# An antibody Fv against a Burkholderiaceae glutaredoxin family protein

A tryptophan in a loop, just ahead of a Cys-His-Leu-Cys motif, was the landmark of this site on a glutaredoxin family protein from Burkholderiaceae. Beside it lay an acid-rich helix and further loops bearing glutamate, tyrosine and arginine.

Target sequence: MKRASGAPFVLYGRAWCHLCEDMRAELEPIAARHGLGVEWIDIDEDPLLEARYNERVPVLMLDGVELCQYRLDVRAVNAALDAREPRGR

Starting Fv: VH: QVQLQETGGGLVQPGASMKLSCKASGFTLPNNILYWVRQRPGQGLEWVAWIIEVIDKFDYNDKVKGRATITRDTSSNTAYLQMSSLTSEDTAVYYCAREYGPKTYWGQGTTVTVSS VL: DIVLTQTPLTLPVSPGQRATISCRASQSLYKFGKNRLQWYQQKPGQPPKLLVYWASNLASGVPARFSGSGSGTDFTLTIHPVEPEDFATYFCQQSLQLPYTFGGGTKLEIK

This is the structural model for those sequences.
């Protein structure tokens, strides 16, 4: 069972995107270690998202803040996770 | 339309260099993979090189490593494959290919013949 | 690099019959709910034409007599019934990881 609803990580991508799949594969283990979900959003299913993100995917968000694009920035992710997590979890 | 057109093939002497071009039209996704594939006479498809421009990441088949360079000119939406020290093993039809949606788009191919 | 092994190398069939072409991958091609295997058709003097993507999805404009199946490491392209325009060479291709690699091809020949 998922512990959290509304995944705090949001990854904007598209179905046929090597960079998007690479970022997702690298992110999912990190998110899992912190008990956080990853919401995958296919920008081609929403014209507004396609217009905004087209050539920019993959784009990774945490709590609505953009952390990186194209490649996973593990340092930025870890820094954002450190700033986010409550003490004692 | 999305169209890819390769140019730059022809007859070359052993030891010479070549520079192949792949011009794309109706297609501007630099975050997708662009790759070169060749096909020797009567044989299958063999990857030659690939690039993802937005992360400056690329690689080459071991058979061409050290003598091949893949580049792009985004202002002209054109990719290039340059190879030096050509041998008869490099005689092939060279295709460029790019992913877009559920499709990979292929050019028509350009033939390179390395004469002995 | 992921190796794709196609069998048979040559497949003689008569029009109206069923053709079955196999592709075996050196590792599973399954990732994020999809098997990352494509099938292409190539006629002499032409570039490859996509028939099937992600193992079983028929590309736009491709006749329903073509179908793909399989998962993991074992994949099949089926043509039924074979039509005269289907005599060509068929390649599998994996898109799981770079470099994208191709099978050696299967030449479909008139029997």
């Amino acid at each position: 069972m998922k512990r959290a609803s509304g995944a705090p990580f949001v990854l904007y991508g598209r179905a046929w995107c090597h960079l998007c799949e690479d970022m997702r594969a690298e992110l999912e283990p990190i998110a899992a270690r912190h008990g956080l979900g990853v919401e995958w959003i296919d920008i081609d299913e929403d014209p507004l998202l396609e217009a905004r993100y087209n050539e920019r995917v993959p784009v990774l968000m945490l709590d609505g803040v953009e952390l990186c694009q194209y490649r996973l920035d593990v340092r930025a992710v870890n820094a954002a996770l450190d700033a986010r997590e409550p003490r004692g979890r | 339309q999305v169209q890819l057109q390769e140019t730059g093939g022809g007859l070359v002497q052993p030891g010479a260099s070549m520079k192949l071009s792949c011009k794309a039209s109706g297609f501007t996704l630099p975050n997708n993979i662009l790759y070169w594939v060749r096909q020797r006479p009567g044989q299958g498809l063999e990857w030659v090189a690939w690039i993802i421009e937005v992360i400056d990441k690329f690689d080459y088949n071991d058979k061409v490593k050290g003598r091949a360079t893949i580049t792009r000119d985004t202002s002209s939406n054109t990719a290039y494959l340059q190879m030096s020290s050509l041998t008869s093993e490099d005689t092939a039809v060279y295709y460029c290919a790019r992913e877009y949606g559920p499709k990979t788009y292929w050019g028509q191919g350009t033939t390179v013949t390395v004469s002995s | 690099d992921i190796v794709l092994t196609q069998t048979p190398l040559t497949l003689p069939v008569s029009p109206g019959q069923r053709a079955t072409i196999s592709c075996r991958a050196s590792q599973s091609l399954y990732k994020f709910g999809k098997n990352r295997l494509q099938w292409y058709q190539q006629k002499p003097g032409q570039p490859p034409k996509l028939l099937v993507y992600w193992a079983s999805n028929l590309a736009s404009g491709v006749p329903a007599r073509f179908s793909g199946s399989g998962s993991g490491t074992d994949f099949t392209l089926t043509i039924h019934p074979v039509e005269p325009e289907d005599f060509a060479t068929y390649f599998c291709q994996q898109s799981l990881q770079l470099p994208y690699t191709f099978g050696g091809g299967t030449k479909l020949e008139i029997k």

All structures and binding verdicts here came from computation, not experiment. Numbering runs sequentially along each chain; binder residues are marked VH or VL, and unmarked residues belong to the target. Each round modified the current lead, initially the starting Fv, and was judged against it.

## Round 1: VH G101R and VL Y53I

VH Gly101 in CDR-H3 grazed Trp16, while framework residue VL Tyr53 rested against it. Replacing both was predicted to be harmless but no advance, so the lead stayed. The isoleucine still met Trp16, and the arginine formed a salt bridge with Glu50, perhaps offset by lying against the like-charged Arg14.

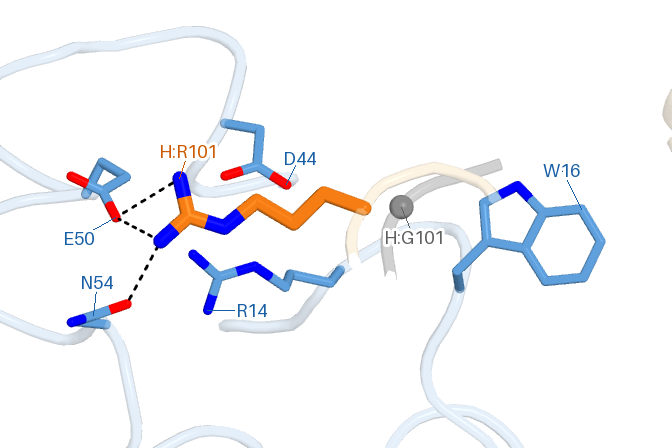
VH G101R near Arg14, Trp16 and Glu50, with the old side chain gray, the new one orange and target residues blue. The close-ups each come from a single predicted structure, whose polar contacts are dashed; the description keeps to bonds found in a majority of the models.

## Round 2: VH I55L

VH Ile55 in CDR-H2 nestled against Leu19, Tyr70 and Arg71. Leucine there was predicted to be harmful, and the complex could not be placed with confidence. Since the two are isomers, this patch probably responded to shape as well as hydrophobicity.

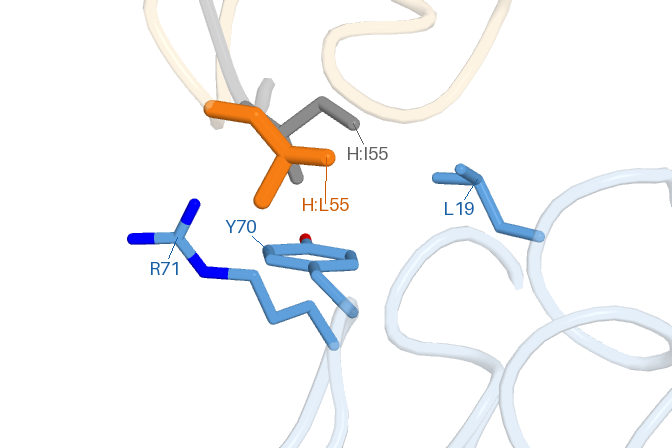
VH I55L beside Leu19, Tyr70 and Arg71.

## Round 3: VH I55W and VL K31Y

VH Ile55 changed again, along with VL Lys31, which hovered near Glu21, Asp22 and Ala25 from CDR-L1. The prediction was very harmful, with no reliable docking. An oversized indole or the loss of a positive charge near two acids could have been responsible.

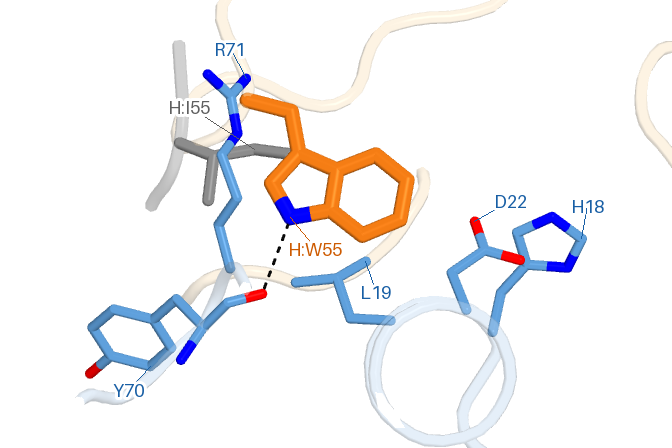
VH I55W among His18, Leu19, Asp22, Tyr70 and Arg71.

## Round 4: VL W54Y

VL Trp54 in CDR-L2 lay against Ala15 and Trp16. Tyrosine was predicted to be harmful and left the binding mode uncertain. Its smaller ring may have covered too little of this nonpolar loop.

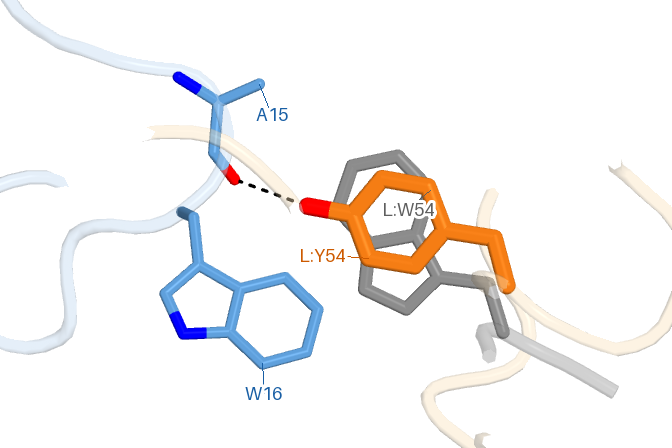
VL W54Y next to Ala15 and Trp16.

## Round 5: VH I33L/I55S and VL F32H

VH Ile33 contacted His18, VH Ile55 occupied the Leu19 patch, and VL Phe32 covered Glu21, Arg24 and Ala25. Changing all three was predicted to be severely harmful. No dependable geometry emerged, and with three nonpolar contacts altered, none could be blamed alone.

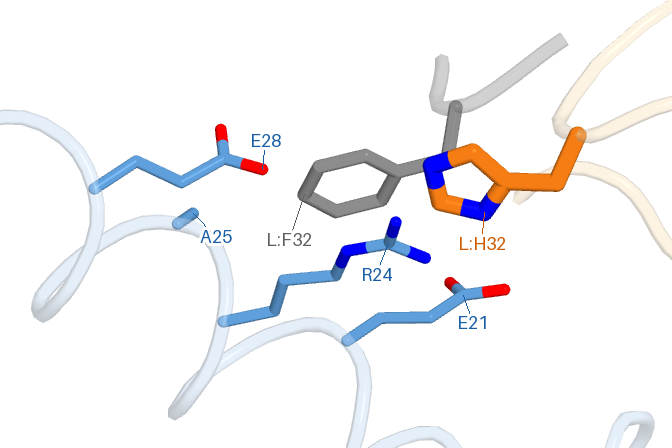
VL F32H facing Glu21, Arg24, Ala25 and Glu28.

## Round 6: VH V54E/I55L/G101T

VH Val54 touched Tyr70, next to VH Ile55 on its patch, while VH Gly101 skimmed Trp16. This trio was predicted to be very harmful and gave no trustworthy complex. The leucine had already fared poorly alone, and a carboxylate in place of nonpolar packing may have added to the cost.

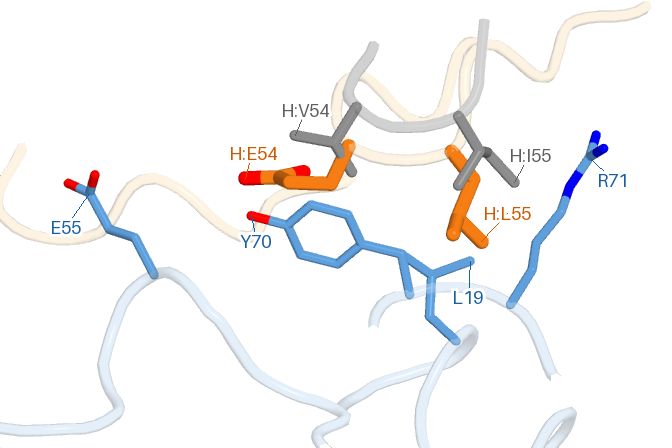
VH V54E/I55L, laid onto the earlier design's pose, near Leu19, Glu55, Tyr70 and Arg71.

## Round 7: VL F32V

VL Phe32 spread over Glu21, Arg24 and Ala25 on the helix. Valine was predicted to be harmful, leaving the Fv's position unresolved. A short side chain presumably could not span the surface that the ring had.

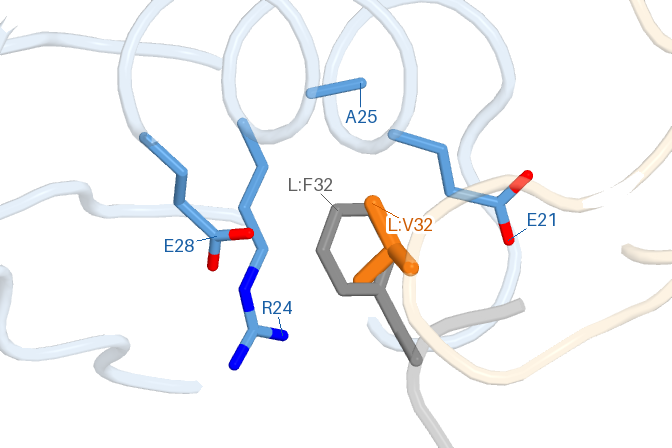
VL F32V opposite Glu21, Arg24, Ala25 and Glu28.

## Round 8: VH L29S and VL K31R

VH Leu29 in CDR-H1 leaned on Asn54 and Glu55, and VL Lys31 only just reached Glu21, Asp22 and Ala25. The pair was predicted to be helpful and became the current lead. The serine merely brushed Glu55, but the arginine lay along Glu21 and formed salt bridges with both it and Asp22. Its broad guanidinium group was the likelier source of the gain, although neither replacement was tested alone.

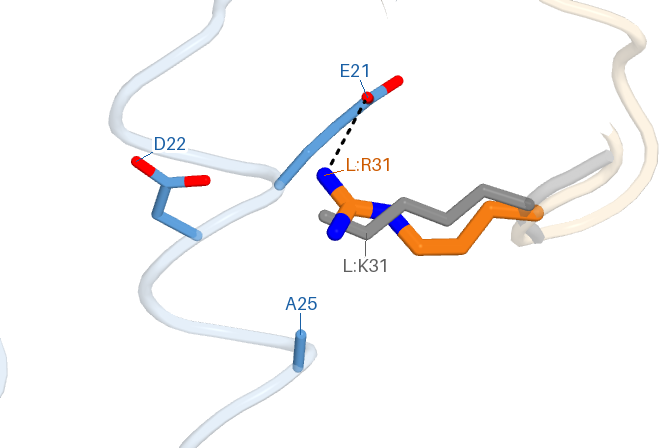
VL K31R with Glu21, Asp22 and Ala25.

## Round 9: VH P102D

VH Pro102 in CDR-H3 made glancing contact with Trp16. Aspartate was predicted to be harmful. Its contact was equally faint, so the interface offered no explanation; the proline may have helped shape the loop.

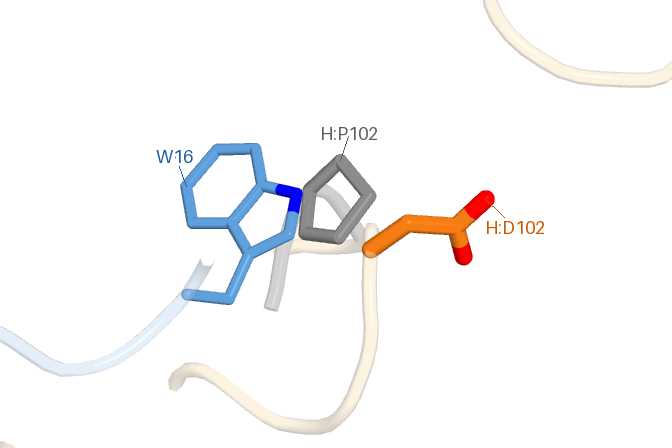
VH P102D near Trp16.

## Round 10: VH E99Q and VL F32E

VH Glu99 sat at the edge of His18, and VL Phe32 now covered Glu28 as well as Glu21, Arg24 and Ala25. Together the replacements were predicted to be strongly harmful, with no convincing pose. Swapping a ring for an acid between two target glutamates was a plausible cause, though the glutamine may have contributed.

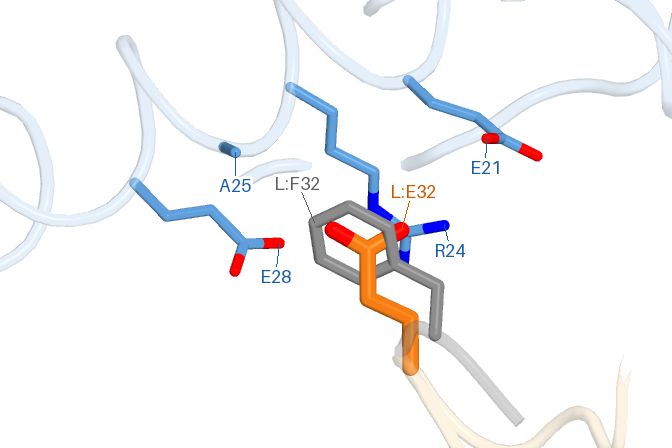
VL F32E against Glu21, Arg24, Ala25 and Glu28.

## Round 11: VH F27L/V54T and VL F32I

VH Phe27 touched Glu55, VH Val54 met Tyr70, and VL Phe32 lay on the helix. The combination was predicted to be very harmful and could not be docked reliably. Losing the VL ring again fitted the valine result, but the two VH changes clouded attribution.

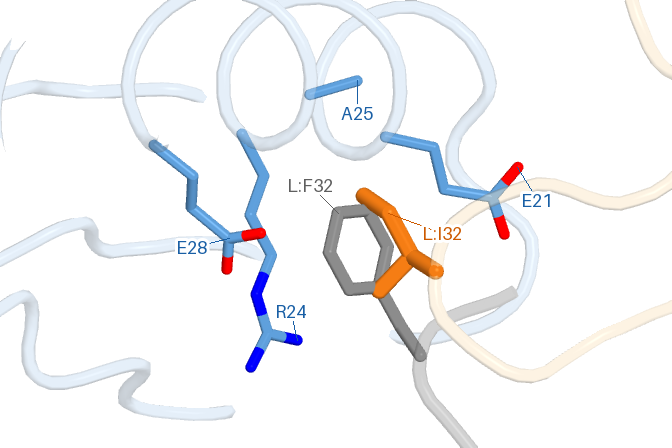
VL F32I by Glu21, Arg24, Ala25 and Glu28.

## Round 12: VL R36H

VL Arg36 in CDR-L1 held a salt bridge with Glu21. Histidine was predicted to be helpful, and this variant took over as the current lead. The imidazole sat against Glu21 and hydrogen-bonded to it, while VL Lys34 gained a salt bridge to Glu21 and a hydrogen bond to the Ala15 backbone. The more compact residue may have made room for that lysine.

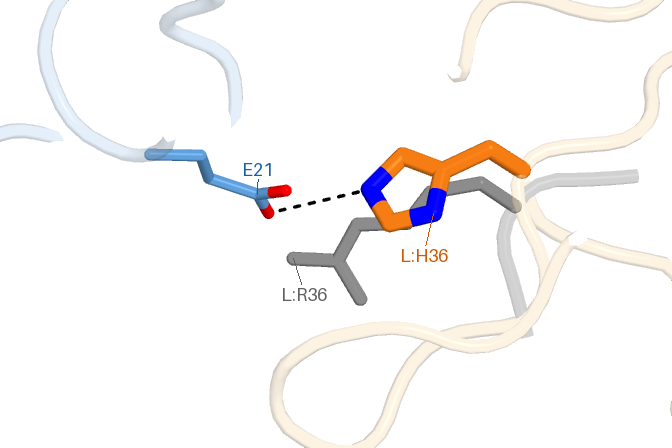
VL R36H beside Glu21.

## Round 13: VH G101K

VH Gly101 still only grazed Trp16. Lysine was predicted to be harmless, without benefit, and was not kept. It formed salt bridges with Asp44 and Glu50 but pressed against Arg14, so attraction and repulsion may have cancelled, as with arginine.

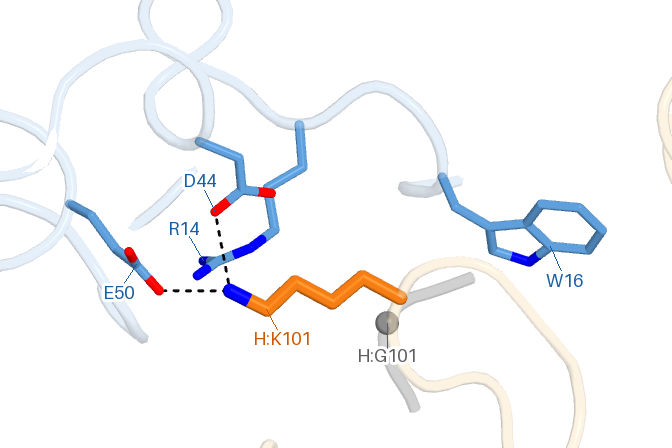
VH G101K among Arg14, Trp16, Asp44 and Glu50.

## Round 14: VL R31S/Y100G

VL Arg31 bridged Glu21 and Asp22, and VL Tyr100 in CDR-L3 hydrogen-bonded to His18. Shortening both was predicted to be very harmful. The serine managed a hydrogen bond to Glu21, the glycine made no lasting contact, and VL Phe32 shifted from Ala25 and Glu28 toward Cys20. New bonds from VH Lys57 to Asp22 and VH Glu99 to His18 apparently could not compensate.

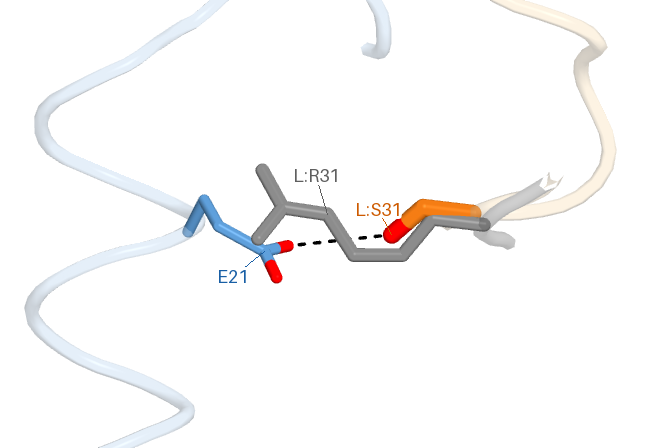
VL R31S at Glu21, with the old binder laid onto the new pose.

## Round 15: VH P30E and VL S95G

VH Pro30 lightly touched Glu55, as VL Ser95 did His18. The two replacements were predicted to be harmful. The glutamate remained marginal to Glu55, and the glycine lost touch with the target. Such small contact changes explained little, though charge repulsion or looser loops were possible.

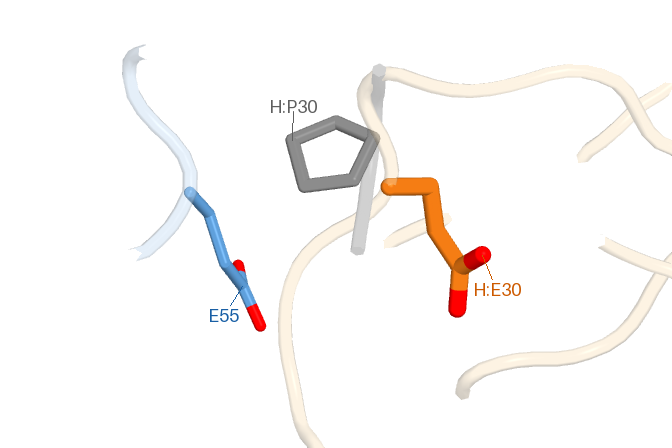
VH P30E near Glu55.

## Round 16: VH I55D/P102I and VL L96V

In this lead VH Ile55 rested on Arg71, while VH Pro102 and VL Leu96 skirted Trp16 and His18, respectively. The set was predicted to be severely harmful, and no pose was credible. Aspartate might have paired with Arg71, but it probably suited the surrounding nonpolar surface poorly; the other changes could also have mattered.

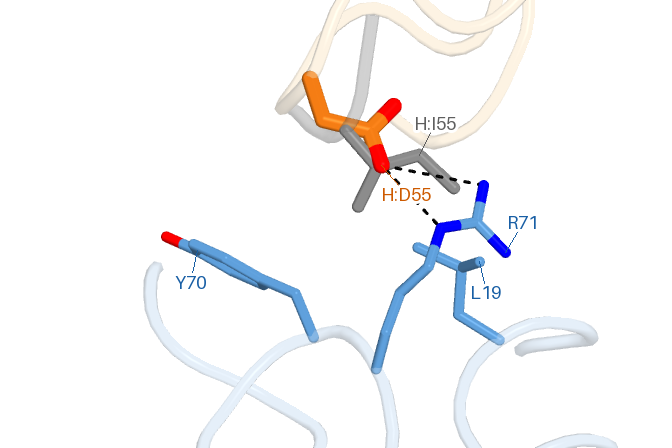
VH I55D alongside Leu19, Tyr70 and Arg71.

## Round 17: VH N32L/G101K/K103T

VH Asn32 and VH Lys103 had no consistent target contact, and VH Gly101 skimmed Trp16. These replacements were predicted to be helpful and were kept. The leucine and the new lysine both lay against Trp16, with the threonine just touching it. VH Glu99 gained packing and a backbone hydrogen bond with His18, which VL Leu98 released. Better enclosure of Trp16 was a likely reason; the lysine alone had brought nothing, so the gain seemed to need one or both companions.

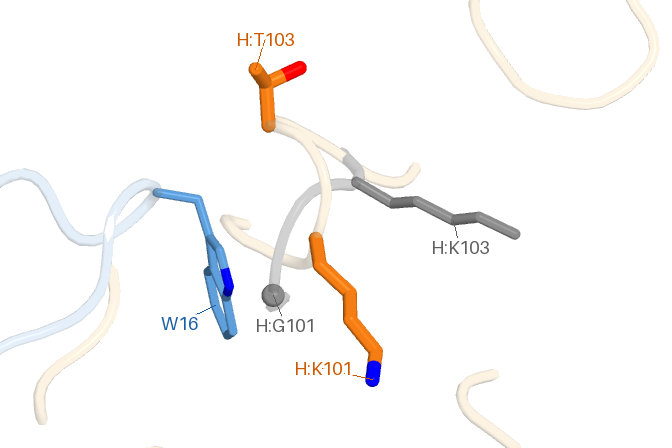
VH G101K/K103T around Trp16.

## What this target wants from a binder

The best design came from round 17 and carried VH L29S/N32L/G101K/K103T and VL K31R/R36H. It was predicted to bind far better than the starting Fv, through a confidently modelled interface.

Final Fv: VH: QVQLQETGGGLVQPGASMKLSCKASGFTSPNLILYWVRQRPGQGLEWVAWIIEVIDKFDYNDKVKGRATITRDTSSNTAYLQMSSLTSEDTAVYYCAREYKPTTYWGQGTTVTVSS VL: DIVLTQTPLTLPVSPGQRATISCRASQSLYRFGKNHLQWYQQKPGQPPKLLVYWASNLASGVPARFSGSGSGTDFTLTIHPVEPEDFATYFCQQSLQLPYTFGGGTKLEIK

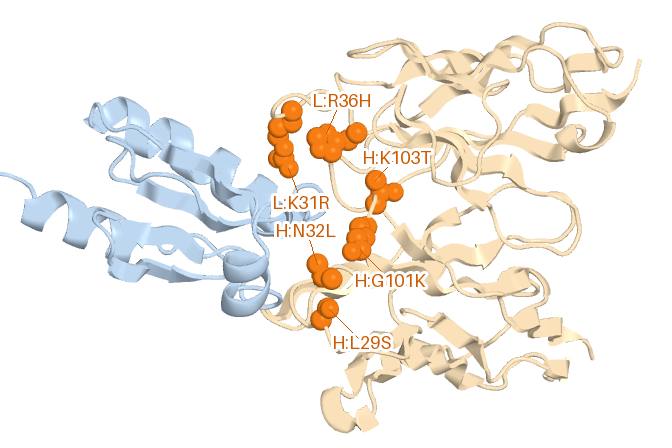
The whole final complex, with the target pale blue, the binder pale orange and side chains that differ from the start as orange spheres.

The predictions favored nonpolar cover for Trp16, supplied by VL Trp54, VH Leu32 and the stem of VH Lys101. On the acidic helix they favored cations and hydrogen-bond donors: VL Arg31 for Glu21 and Asp22, with VL Lys34 and VL His36 also on Glu21, next to the flat ring of VL Phe32.

His18 was held by VH Ile33 and by hydrogen bonds from VH Glu99 and VL Tyr100. The Leu19, Tyr70 and Arg71 patch took branched aliphatic residues, VH Ile52, VH Val54 and especially VH Ile55, while VH Asn31 hydrogen-bonded to the backbone of Glu55 and Val57.

The predictions argued against shrinking the aromatics at VL 32 and VL 54, replacing VH Ile55 even with leucine, or putting aspartate at VH 102. Extra salt bridges beside Arg14 brought no predicted gain.